# Nanobody design against a DUF2190 family protein

The target is a DUF2190 family protein from a Kiritimatiellia bacterium.

Target sequence: MDARYVQRGDAIDHTPMADVAAGDIVVLANKVVGVAKLDIKTGELGALALTGVYEVAKATGFAVAAGMEVGWNPTTKQAVAAGTSGSVKLGHAVALAAAGDTLVYVRLCQGLN

Starting nanobody, numbered sequentially: QVQLVESGGGLVQAGGSLRLSCAASGFTVGDYSMRWYRQAPGKEREWVAAIRAGGTRTYYADSVKGRFTISRDNAKNTVYLQMNSLKPEDTAVYYCNVEELSESLRLTKYWGQGTQVTVSA

Predicted structure:
């Protein structure tokens, strides 16, 4: 047996170098992307959610259909078209977001970046 | 049952101000992102402003930035749009909007009936 079930893996530990607010999307050095559900002070151990559906700020100028991949631009702090330069994979849209929409509902999807 | 009722529209001269209200029932406005849209005669409905769930973070269309302010009063379950320095181009029916994502990931969009804003030159 090459694998043993231990847990669902819904969260990962994180000790931030700057204060993290609840609802922040955090991109780790290994390109894991998580959401803080609680405030985490600098240097304190907290947790990042790796699963779930989140309402996320979205750049205008692209539309995304339900089920299609969504990227995250950590500099502008916006969801962007998949494959946009400087972005990481965030997950998949759960509903259509039009090109002029400024919010998108995303299911977090942990893929290799 | 979700209901949104807009009010506060009217006739105003250019440069004037109006405050729109959106009274909500069937949900708590603080728990959802709330939006204002507008539709001028012969044009498609366009997004104007949004306020995020759980906070005070706001977003505006470029055409209204610096002139319009969206806010919310959770005690009154009401969202507001303060419109200053109004222009004839702001003439439209203004709609309040909320979106709800069900546990089965079905997105439902709720709209009010709208309130007319007319800006005379």
């Amino acid at each position: 047996m090459d694998a043993r079930y231990v847990q669902r893996g819904d969260a990962i530990d994180h000790t931030p170098m700057a204060d993290v607010a609840a609802g922040d999307i955090v991109v780790l050095a290994n390109k894991v992307v998580g959401v803080a559900k609680l405030d985490i002070k600098t240097g304190e151990l907290g947790a990042l959610a790796l699963t779930g559906v989140y309402e996320v700020a979205k750049a205008t100028g692209f539309a995304v259909a339900a089920g299609m991949e969504v990227g995250w631009n950590p500099t502008t702090k916006q969801a962007v078209a998949a494959g946009t330069s400087g972005s990481v994979k965030l997950g998949h849209a759960v509903a259509l977001a039009a090109a002029g929409d400024t919010l998108v509902y995303v299911r977090l999807c942990q893929g290799l970046n | 049952q979700v209901q949104l009722v807009e009010s506060g529209g009217g006739l105003v001269q250019a440069g004037g101000s109006l405050r729109l209200s959106c009274a909500a029932s069937g949900f708590t406005v603080g728990d959802y992102s709330m939006r204002w849209y507008r539709q001028a005669p012969g044009k498609e409905r366009e997004w104007v402003a949004a306020i995020r769930a759980g906070g005070t973070r706001t977003y505006y269309a470029d055409s209204v930035k610096g002139r319009f302010t969206i806010s919310r009063d959770n005690a009154k379950n009401t969202v507001y749009l303060q419109m200053n320095s109004l222009k004839p181009e702001d003439t439209a029916v203004y709609y309040c909007n909320v979106e709800e994502l069900s546990e089965s990931l079905r997105l439902t969009k709720y709209w009010g009936q709208g309130t007319q804003v007319t800006v005379s030159a």

All structures and binding outcomes here are predictions, not measurements.

## CDR3 and the surface around target V53

The starting nanobody is the initial template, and its first mutant combines Y59->R, L101->P and L107->F. Binder Y59 rests on target A57, L101 on target V53, V94 and Y105, and L107 on target A95 and Y105. The predicted verdict is strongly unfavorable. The mutant cannot be placed reliably on the target, perhaps because proline constrains CDR3.

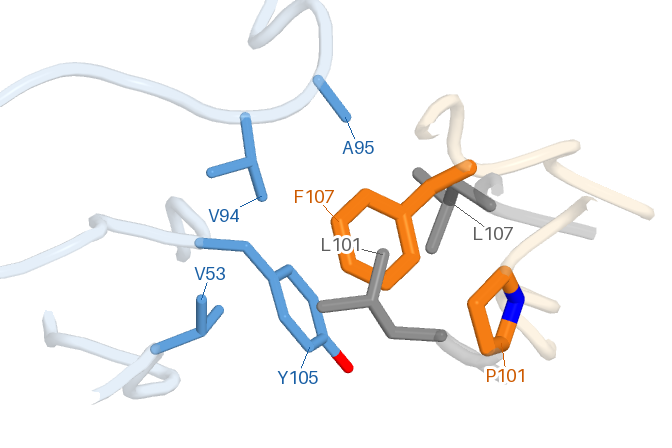
L101->P and L107->F near target V53, V94, A95 and Y105, with old side chains gray, new ones orange and target residues blue. Here and below, any dashes link polar atoms that lie close in one sampled model; the description keeps to bonds found in a majority of the models.

S33->T and Y59->G remove a serine that hydrogen bonds to target E55 and the ring against target A57, while L101->M alters the CDR3 leucine. With these in the template, predicted binding is greatly weakened. No dependable pose emerges, and glycine's lack of a side chain is one possible cause.

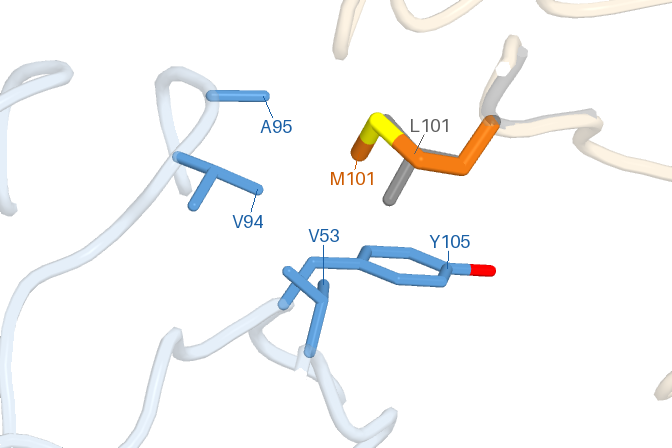
L101->M near target V53, V94, A95 and Y105.

L101->D and L105->Y replace two leucines that touch target V53. The binder appears, in the model, to bind much less tightly. Its position is uncertain, but burying aspartate among nonpolar groups would be costly.

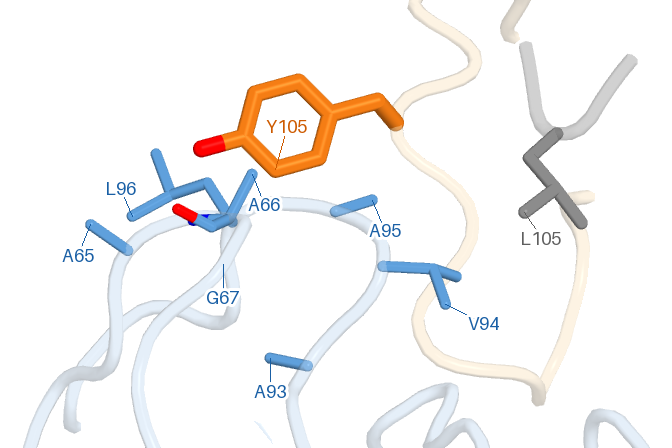
L105->Y, laid onto the template's pose, near target A65, G67, V94 and L96.

## Around target E55

S33->L, R35->Y and E99->W change the serine bonded to target E55, an arginine grazing target E55, L103 and Y105, and a glutamate grazing that same Y105. The modelled interaction weakens sharply. No clear pose results, and three bulky replacements may crowd the site.

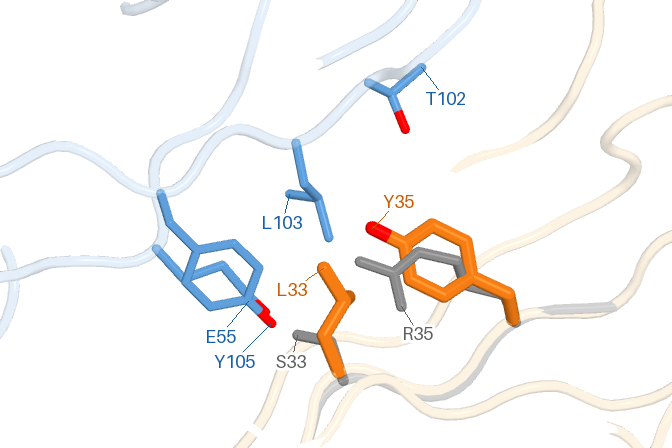
R35->Y and S33->L, laid onto the template's pose, near target E55, T102, L103 and Y105.

S33->G and R52->H both replace partners of target E55. Binder R52 forms a salt bridge with it, hydrogen bonds to its backbone and also touches target L103. This mutant is predicted to underperform the template badly. Its placement is unresolved, possibly because both polar links are disturbed at once.

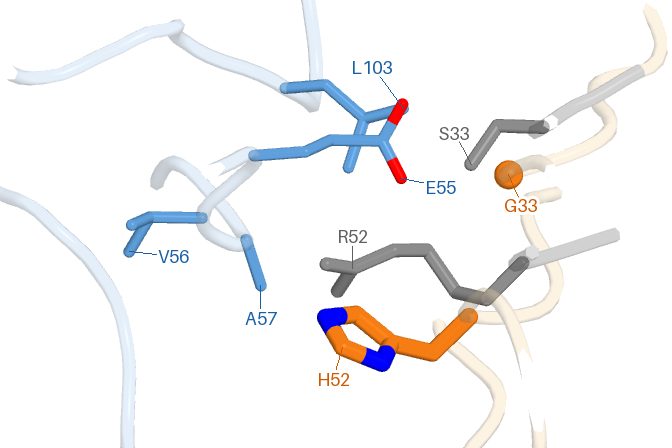
R52->H and S33->G near target E55, V56, A57 and L103.

## Binder position 101 and its neighbors

R35->Y returns with L101->V, changing the arginine near target L103 and shortening the leucine against target V53, V94 and Y105. Computed binding trails the template's by far. There is no trustworthy pose to inspect, though valine may reach too little of the patch.

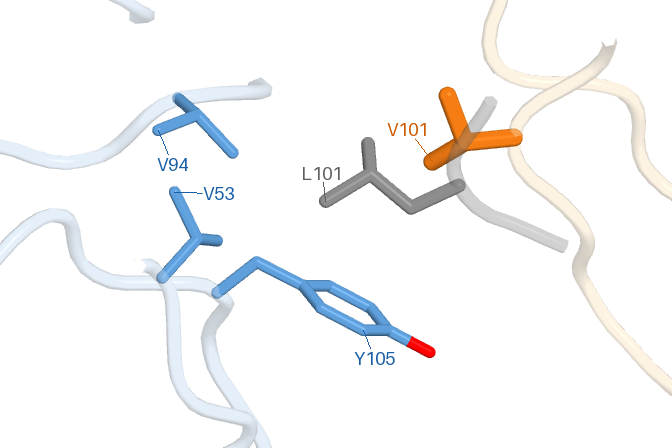
L101->V, laid onto the template's pose, near target V53, V94 and Y105.

L101->A and L107->K replace the leucines that share target Y105. The predicted verdict is heavily against the pair. The complex is poorly defined, as might follow from trading hydrophobic bulk for a methyl group and a charge.

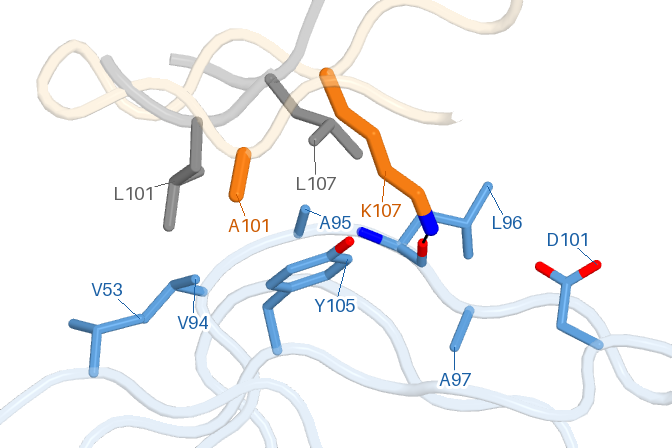
L107->K and L101->A near target V53, V94, A95, D101 and Y105.

L101->Y and L107->A alter those same neighbors of target Y105, enlarging one and shrinking the other. Predicted binding is greatly weakened, with no settled pose. Extra bulk at one site apparently cannot replace packing at the other.

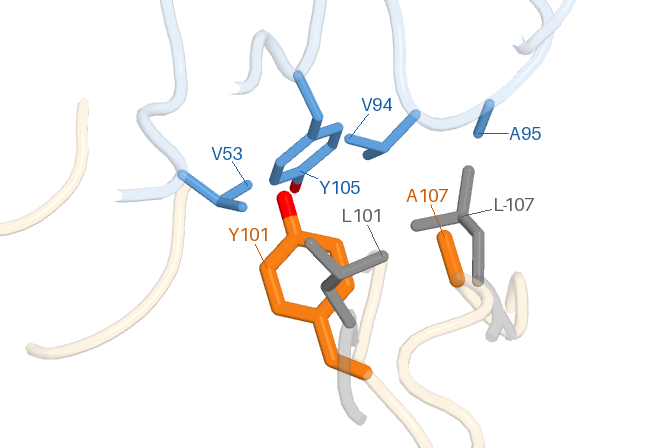
L101->Y and L107->A, laid onto the template's pose, near target V53, V94, A95 and Y105.

## CDR2 and target E55 to A57

S33->D, R52->G and Y59->R replace the serine and arginine bonded to target E55 and the tyrosine against target A57. The binder is expected to bind far less tightly. No reliable pose is found, and aspartate could well repel target E55.

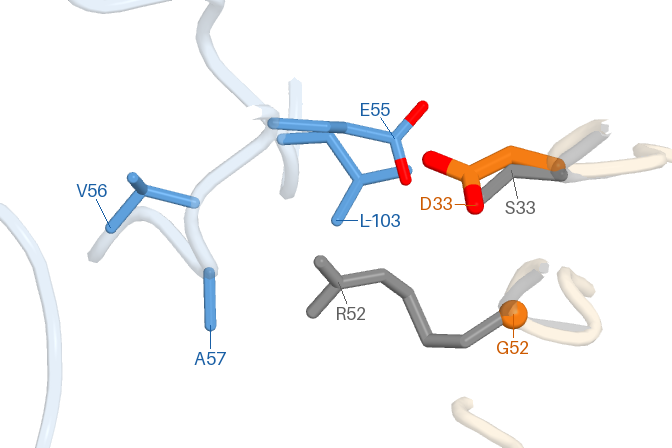
S33->D and R52->G, laid onto the template's pose, near target E55, V56, A57 and L103.

R52->L removes the salt bridge to target E55, while G55->R and R57->K change binder residues with no lasting target contact. The modelled interaction weakens. The pose is again uncertain, so no contact explains the loss.

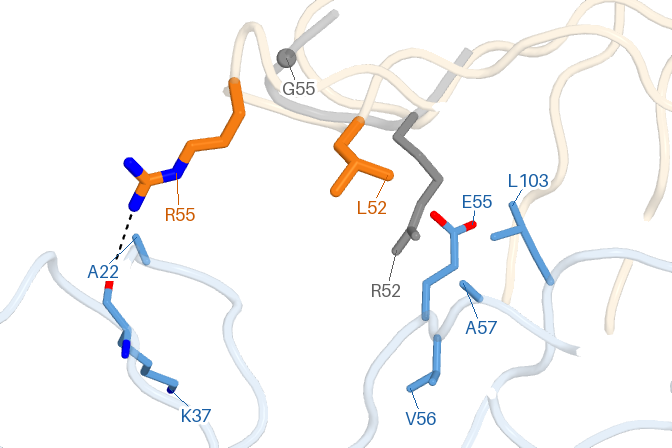
R52->L and G55->R near target A22, K37, E55, A57 and L103.

R52->M replaces the same arginine, and E99->N neutralizes the glutamate that grazes target Y105. This mutant is predicted to outbind the template by a wide margin, and it becomes the new template.

Binder M52 lies against target A57 and L103, and N99 lightly brushes target E55, L103 and Y105. Binder S33 and R35 now touch target L103, and R35 gains a hydrogen bond to target T102. The salt bridge is therefore dispensable in this setting. Flexible methionine may fit the nonpolar surface, and removing a negative charge near target E55 may help, but neither mutation is tested alone.

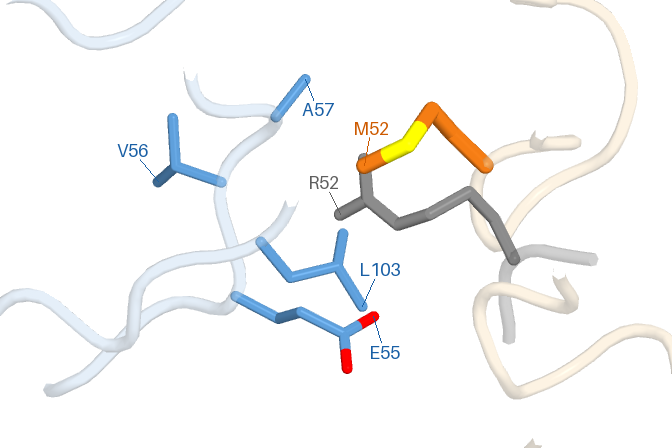
R52->M near target E55, V56, A57 and L103.

## Where CDR1 and CDR3 meet the target

In the new template, binder S33 and R35 hydrogen bond to target E55 and T102 respectively, and L101 touches target Y105. With S33->T, R35->Q and L101->W, computed binding trails the template's.

T33 and Q35 keep hydrogen bonds to those partners, although position 33 loses a backbone bond. W101 spreads across target V94, A95 and Y105, but binder L105 loses target V94 and L107 loses target A95. The large ring seems to displace its neighbors.

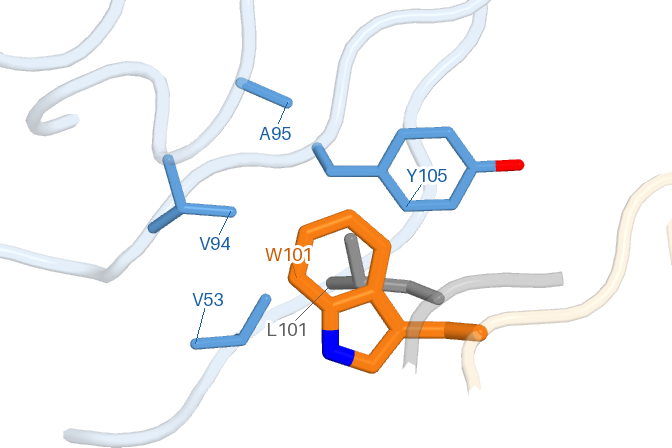
L101->W near target V53, V94, A95 and Y105.

S33->T, R35->N and L101->F revisit these partners of target E55, T102 and Y105. The predicted verdict is strongly unfavorable. Without a credible pose, a short asparagine and a rigid ring are both plausible causes.

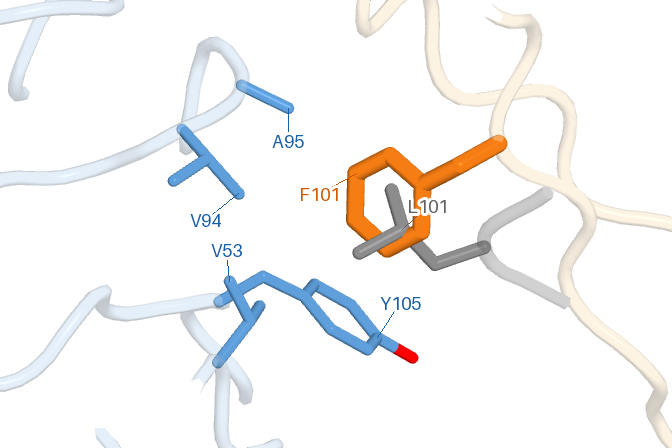
L101->F near target V53, V94, A95 and Y105.

T56->G and E100->N change binder residues without stable contacts, and N99->S shortens the asparagine brushing target E55, L103 and Y105. Predicted binding is greatly weakened. N100 gains contact with target Y105, but S99 no longer reaches target L103. That lost reach may matter, though the contact changes look small for such a drop.

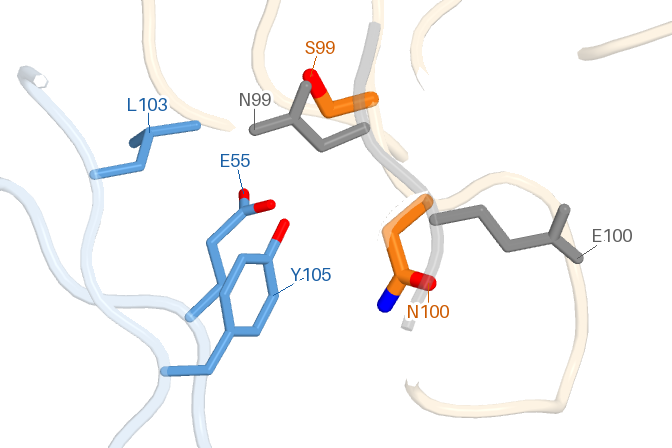
N99->S and E100->N near target E55, L103 and Y105.

R57->L replaces an arginine lying against target K77, and L101->I reshapes the leucine against target Y105. The binder appears, in the model, to bind less tightly. Both new residues keep those partners, so the contacts leave the decline unexplained.

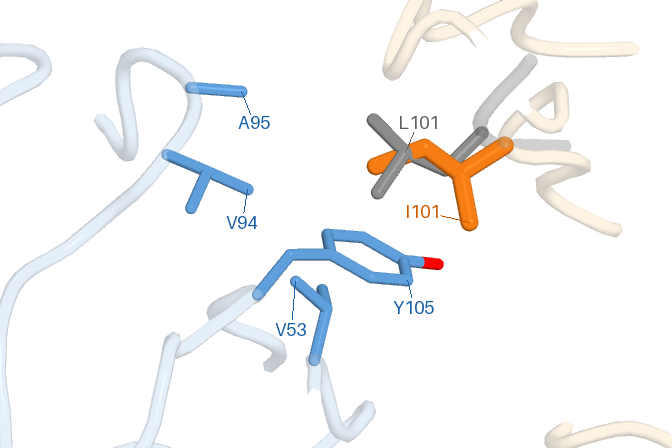
L101->I near target V53, V94, A95 and Y105.

## Around target T102 and L103

G30->R and A50->S change binder positions with no persistent contact, while R35->M replaces the arginine that bonds to target T102 and touches target L103. The modelled interaction strengthens, and this mutant becomes the template.

M35 keeps the contact with target L103, S50 takes over the hydrogen bond to target T102, and R30 makes no stable contact. Dividing the nonpolar and polar jobs may avoid burying a charge, although the three effects are not separated.

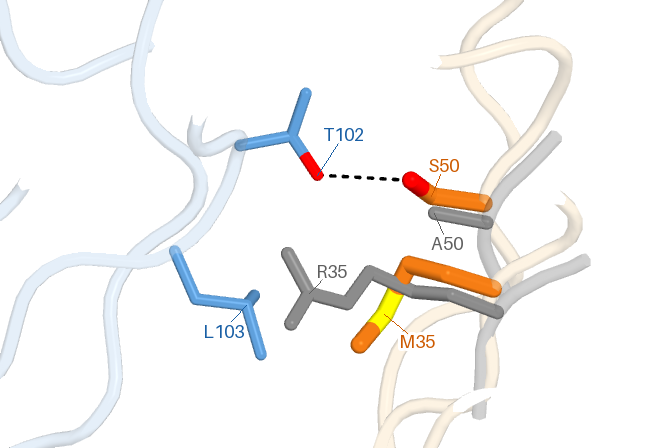
R35->M and A50->S near target T102 and L103.

R30->S changes that noncontacting residue, M35->R restores arginine against target L103, and K109->Q removes a lysine paired with target D101. This mutant is predicted to underperform the template. R35 regains its bond to target T102, but binder S50 loses its own, suggesting competition. The salt bridge also disappears, as does binder L101's contact with target V94.

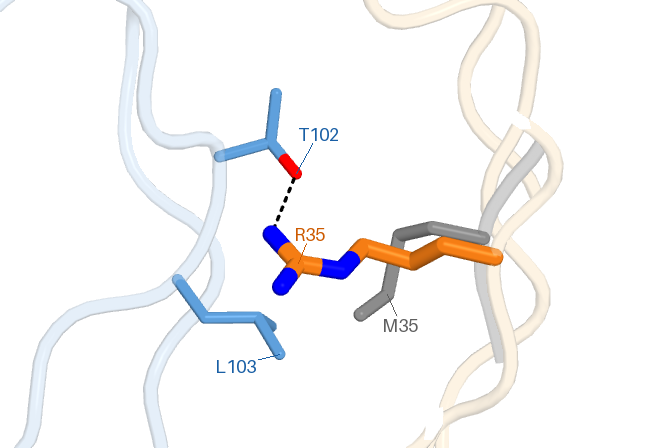
M35->R near target T102 and L103.

M35->R and N99->S alter two residues against target L103, with N99 also touching target Y105. Computed binding falls far short of the template's. R35 touches target L103 without bonding to target T102, while S99 keeps only target Y105. Both mutants with S99 lose its contact with target L103 and fare much worse, which suggests that asparagine's reach matters.

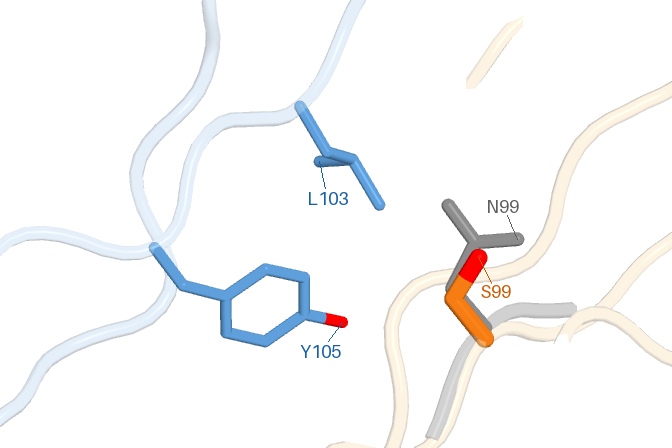
N99->S near target L103 and Y105.

## What the target wants from a binder

The best design carries G30->R, R35->M, A50->S, R52->M and E99->N. It has a confidently modelled interface and is predicted to bind far better than the starting nanobody.

Final sequence: QVQLVESGGGLVQAGGSLRLSCAASGFTVRDYSMMWYRQAPGKEREWVASIMAGGTRTYYADSVKGRFTISRDNAKNTVYLQMNSLKPEDTAVYYCNVNELSESLRLTKYWGQGTQVTVSA

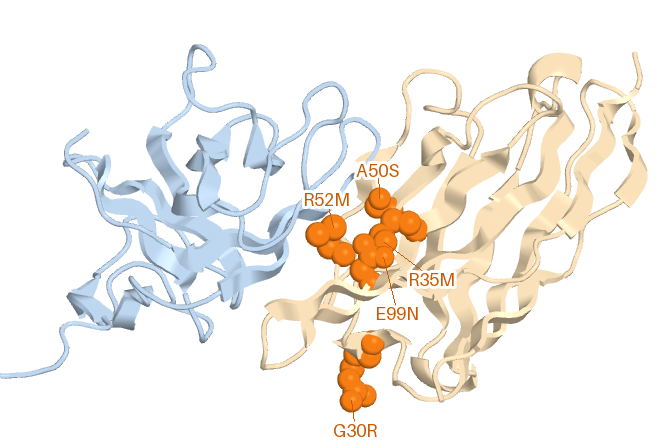
The final complex, with the target pale blue, the binder pale orange and the side chains changed from the start as orange spheres.

The predictions favor flexible, uncharged side chains around target L103: methionine at binder positions 35 and 52, and asparagine at 99. They also favor keeping leucines at 101, 105 and 107 over target V53, V94, A95 and Y105. Every mutant that replaces binder L101 fares worse, though each has other mutations too.

Small hydroxyl groups suit the nearby polar sites, with binder S33 bonding to target E55 and S50 to target T102, which binder W47 also touches. Binder Y59 rests on target A57 and Q78 and bonds to the backbone of target K77, while binder K109 pairs with target D101.

The predictions argue against charge, proline or altered bulk on the hydrophobic patch, serine at binder position 99, and a return to arginine at 35. Because every mutant combines changes, these preferences are best read as a set that works together in the model.